# Design review of a nanobody against a Bacillota carbonic anhydrase

The target was a carbonic anhydrase from Bacillota, possibly a single domain of it.

Target sequence: MNYTREKLLNGNKRYLISSNSNLRIDTAENGQKPYAVVLCCSDSRVIPEKIFDADIGELFVIRVAGNVLDNHQMGSIEYALKHLNCNHIIVLGHTGCGAVHAAITKKGDGFIKHITDEICKAIGDEKDEYNACKLNALYAANRLKTELLENSSASNIVIECAIYDIKSGEVEWL

Starting nanobody, numbered sequentially along the chain, as is the target: QVQLVESGGGLVQAGGSLRLSCAASGSVLSRNVVGWYRQAPGKQRELVAAISRLGFTIYADSVKGRFTLSRDNAKNTVYLQMNSLKPEDTAVYYCNVYEGEHYWGQGTQVTVSS

Nothing was measured at the bench: all structures and effects on binding are computed predictions.

Trial 1. The binder's CDR2 mutations S52→Y and F56→L gave a much poorer predicted binder than the starting design, which remained the incumbent. S52 had rested against the target's helical L138, while F56 had covered target L138, E160, C161 and L174. The variant could not be placed reliably. Tyrosine may have been too large for the space serine occupied, but neither mutation was tested alone.

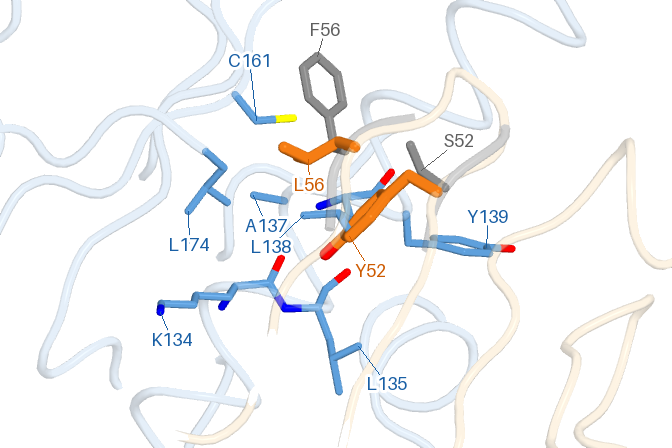
S52→Y and F56→L overlaid on the incumbent's pose, with old side chains gray, new ones orange and target residues, including L138, C161 and L174, blue. Each close-up shows one of several predicted models, with close polar atoms joined by dashes; only those that persist from model to model count as bonds in the text.

Trial 2. With F56→E in CDR2 and Y98→Q in CDR3, predicted affinity fell sharply. Two rings were removed, one from the largely nonpolar patch around target L138 and C161, the other from target K121. No dependable pose emerged. A carboxylate on that patch and lost packing against the lysine were both plausible costs.

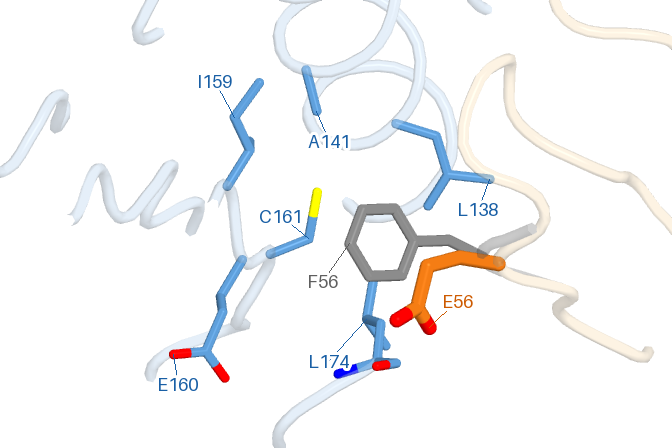
F56→E overlaid on the incumbent's pose, near target L138, E160, C161 and L174.

Trial 3. V33→I in CDR1 and G55→D in CDR2 were predicted to be tolerated, with no clear gain, so the incumbent stayed. Isoleucine kept valine's contact with target N142 and also reached L138 and Y139; position 55 had no lasting contact in either form. Elsewhere, binder H102 gained a hydrogen bond to the target's G124 backbone, and binder R53 lost its packing against target E150.

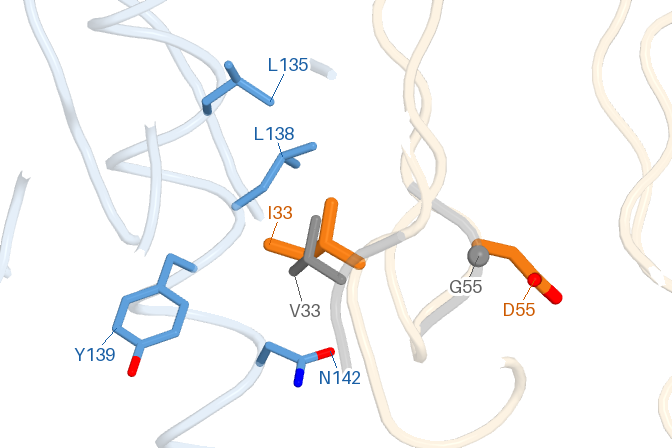
V33→I and G55→D, with target L135, L138, Y139 and N142.

Trial 4. G55→D and F56→L were strongly favored by the calculation, and the variant became the incumbent. Leucine held on to target L138 and C161 but gave up E160 and L174, while binder R53 gained packing against target K145. D55 still had no steady partner. A smaller aliphatic residue may have suited the patch better than a ring, particularly as G55→D had brought no net gain in trial 3, though that comparison did not isolate either mutation.

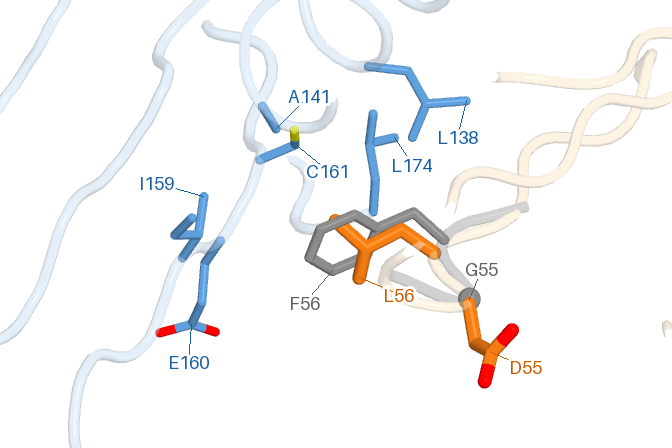
F56→L and G55→D, with target L138, I159, E160, C161 and L174.

Trial 5. Combining S52→G and L54→M in CDR2 with H102→A in CDR3 was predicted to be severely damaging. In the incumbent, S52 touched target L138 and N142, and L54 lay against target A141, K145 and I159. H102 hydrogen-bonded to the target's C120 backbone and packed against K121 and G124. Alanine cannot supply a side-chain hydrogen bond, and glycine may have loosened CDR2, but the variant's placement was too uncertain to check either idea.

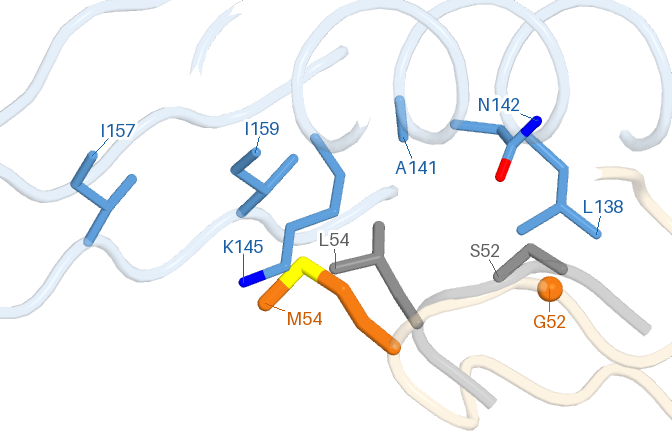
L54→M and S52→G, with target L138, A141, N142, K145 and I159.

Trial 6. R31→S in CDR1, R53→F in CDR2 and the reversion L56→F were expected to reduce affinity greatly. Both arginines had bonded to target N142 through their backbones, and R53 had also packed against target K145 and T146 and formed a salt bridge with E150. The calculation found no trustworthy pose. Restoring the ring at 56 may have contributed, but its effect could not be separated from that of replacing the arginines.

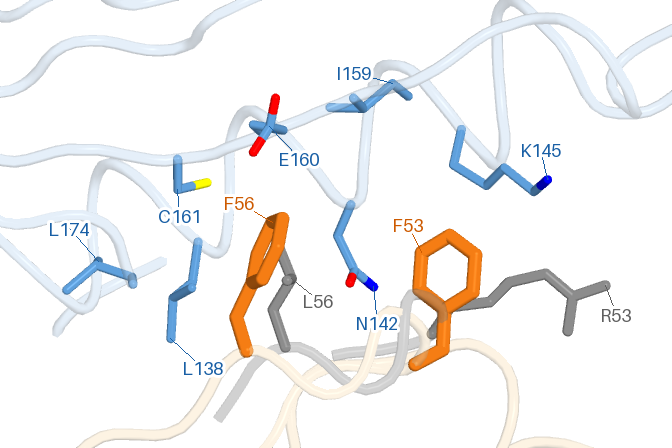
R53→F and L56→F, with target L138, N142, K145, C161 and L174.

Trial 7. R53→A alone made a better predicted binder and was carried forward. Alanine preserved the backbone hydrogen bond to target N142 while shedding the contacts with K145 and T146 and the salt bridge to E150. The salt bridge was therefore dispensable. Holding a long, positive side chain beside the target's K145 may have cost more than the ion pair returned.

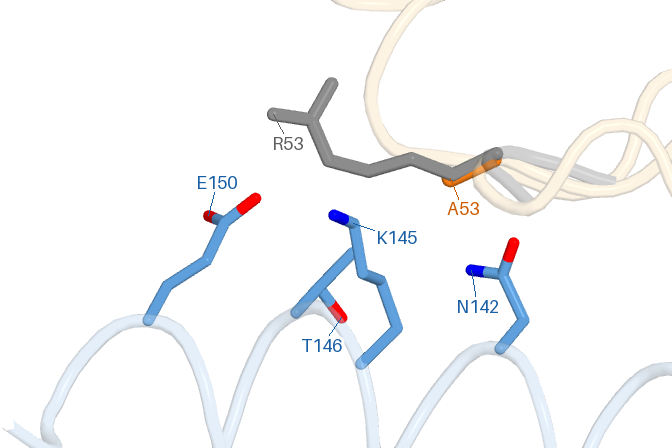
R53→A, with target N142, K145, T146 and E150.

Trial 8. The set L54→I, L56→P and Y98→F was heavily disfavored by the calculation. I54 kept the same target partners, A141, K145 and I159, and F98 still lay against target K121. P56, however, left target L138 and C161 and touched only L174. That loss, together with proline's constraint on the backbone, made it the likeliest cause, although it was not tested separately.

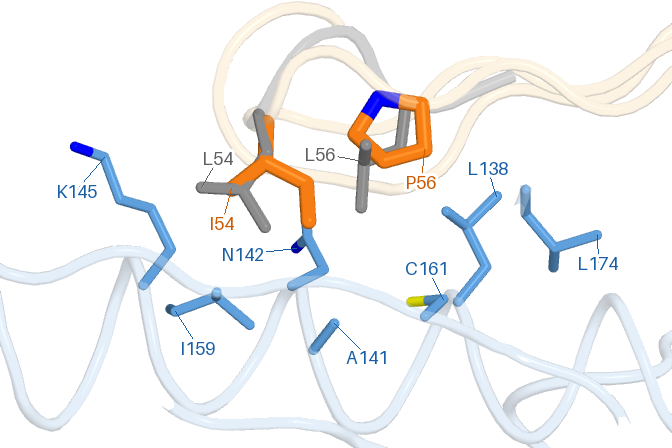
L54→I and L56→P, with target L138, A141, K145, I159, C161 and L174.

Trial 9. Predicted affinity was essentially unchanged by L54→V with L56→S, and the incumbent was retained. The shorter V54 lost target A141 but kept K145 and I159, while S56 contacted target L138, C161 and L174. Among the shifts elsewhere, binder L47 lost its backbone hydrogen bond to target E126, and binder H102 gained a bond to the target's G124 backbone. In this pairing, at least, position 56 did not need to be hydrophobic.

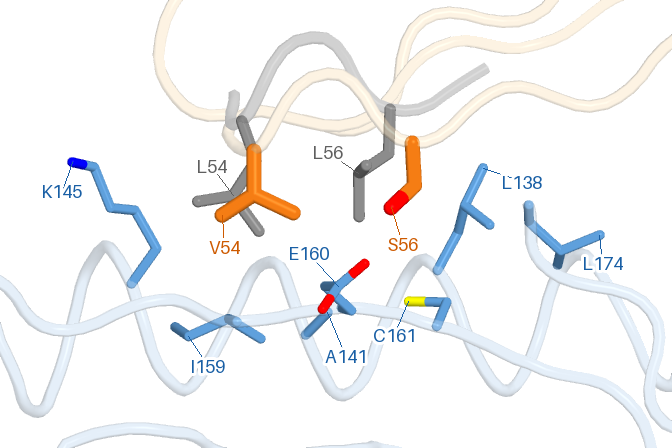
L56→S and L54→V, with target L138, A141, K145, I159, C161 and L174.

Trial 10. V28→I and V33→I in CDR1, together with L56→F, produced a poorer predicted binder. Position 28 stayed off the interface, I33 added target Y139, and F56 added target I159, E160 and L174. Meanwhile, binder L47 lost its bond to target E126, and binder S52 and I58 lost target N142 and L174, respectively. The bulkier residues may have displaced their neighbors, which would agree with trial 4.

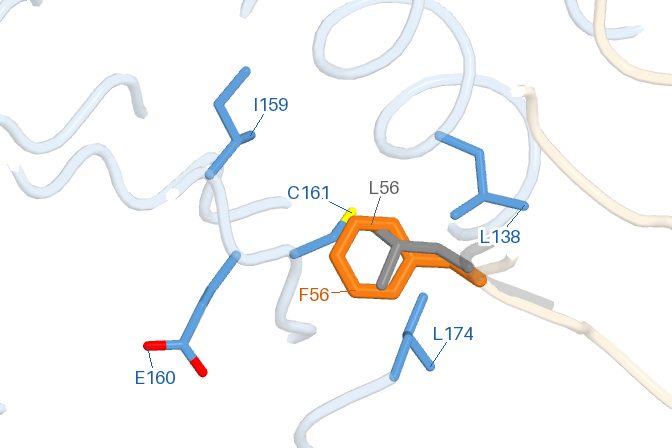
L56→F, with target L138, I159, E160, C161 and L174.

Trial 11. The single CDR2 mutation I51→F was expected to reduce affinity. Both side chains only grazed target L138, so direct contact did not explain the result. Binder A53, L56 and H102 picked up contacts, but binder L47 lost its bond to target E126 and binder I58 left target L174. The larger residue may have acted indirectly, by altering how CDR2 was seated.

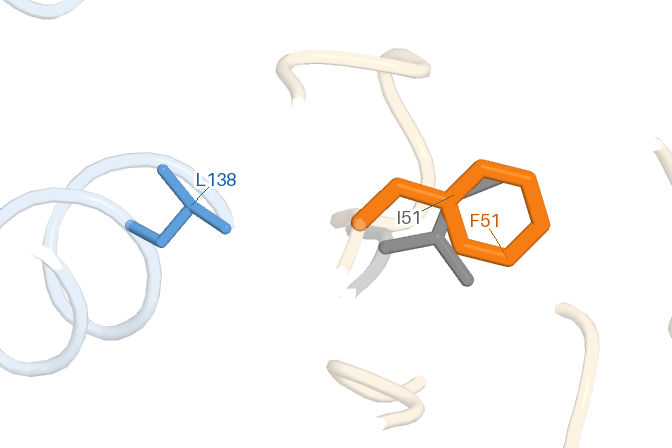
I51→F, with target L138.

Trial 12. S30→R in CDR1, with L54→F and Y59→Q in CDR2, was predicted to be advantageous, and all three entered the incumbent. F54 occupied leucine's site against target A141, K145 and I159, perhaps filling it more fully. Y59 had merely brushed target K134, whereas Q59 hydrogen-bonded to it through its own backbone. Position 30 made no persistent contact before or after. The gain could not be assigned to any one mutation.

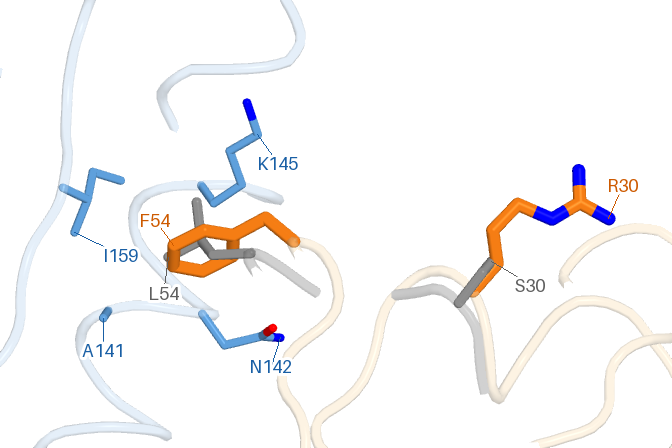
L54→F and S30→R, with target A141, N142, K145 and I159.

Trial 13. After R31→V, S52→D and L56→I, predicted affinity fell steeply. V31 kept the backbone bond to target N142, and D52 retained serine's packing while adding a salt bridge to target K145. However, I56 lost target C161, and binder F54 exchanged target A141 and I159 for T146. The new ion pair apparently did not make up for the nonpolar packing lost and the possible cost of partly burying an aspartate.

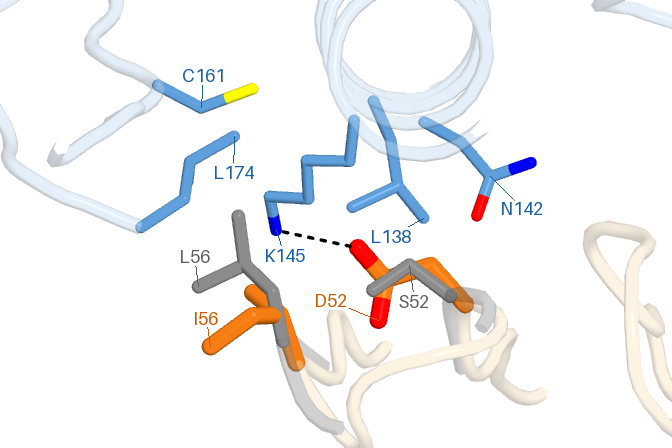
S52→D and L56→I, with target L138, N142, K145, C161 and L174.

Trial 14. Y98→D on its own was predicted to be highly damaging. Aspartate still touched target K121, as tyrosine had, but formed no salt bridge despite the opposite charges. The unchanged contacts offered no explanation. A broad ring probably covered the lysine's aliphatic stem in a way that a short carboxylate could not.

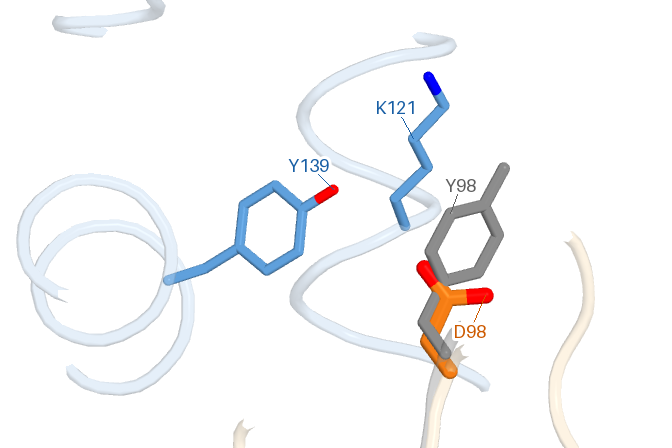
Y98→D, with target K121 and Y139.

Trial 15. I51→W with Y98→A yielded a far poorer predicted binder. W51 remained at the fringe of target L138, and A98 scarcely reached target K121 and Y139. Binder V33 and H102 gained contacts, but binder L47 and Q59 lost their backbone bonds to the target, and I58 lost target L174. Both mutations may have contributed, since added bulk at 51 and removal of the ring at 98 had each been disfavored alone.

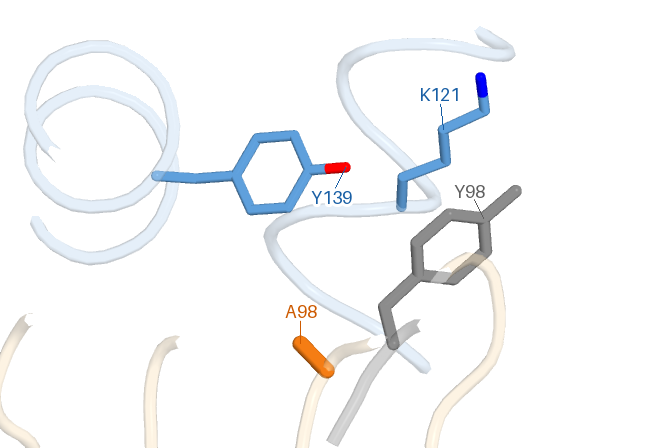
Y98→A, with target K121 and Y139.

The best design was the incumbent from trial 12, a far better predicted binder than the start, with a confidently modelled interface. It carried S30→R, R53→A, L54→F, G55→D, F56→L and Y59→Q.

Final sequence: QVQLVESGGGLVQAGGSLRLSCAASGSVLRRNVVGWYRQAPGKQRELVAAISAFDLTIQADSVKGRFTLSRDNAKNTVYLQMNSLKPEDTAVYYCNVYEGEHYWGQGTQVTVSS

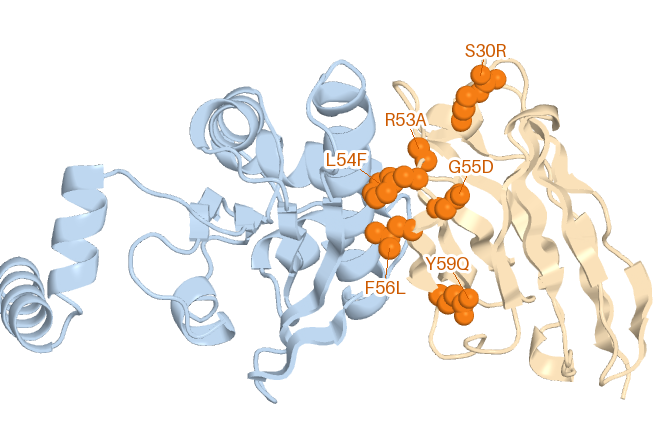
The final complex, with the target pale blue, the binder pale orange and side chains that differ from the start shown as orange spheres.

The predictions favored a binder whose CDR2 fitted against the target's helical face from K134 to K145 and the nearby strand residues I159 and C161. On the binder, this meant a small serine at 52, alanine at 53, a hydrophobic residue such as phenylalanine at 54, and isoleucine at 58. At 56, leucine touching target L138 and C161 appeared preferable to phenylalanine, and serine was tolerated alongside V54. Among these choices, only alanine at 53 was tested in isolation.

In CDR3, the predictions favored keeping an aromatic residue at 98 against target K121, and H102 bonded to the target backbone at C120 and K121. The binder's own backbone supplied hydrogen bonds from positions 31 and 53 to target N142, from 47 to E126 and from 59 to K134. Framework R45 and K64 formed modelled salt bridges with target D125 and E172, although neither was varied.

The changes most clearly disfavored were a bulky ring at binder position 51 and aspartate at 98. Proline or glutamate at 56, every replacement of S52, and alanine at 102 appeared only in disfavored combinations and warrant caution. Extra contacts and salt bridges did not reliably raise predicted affinity, especially when they came at the expense of existing packing or backbone hydrogen bonds.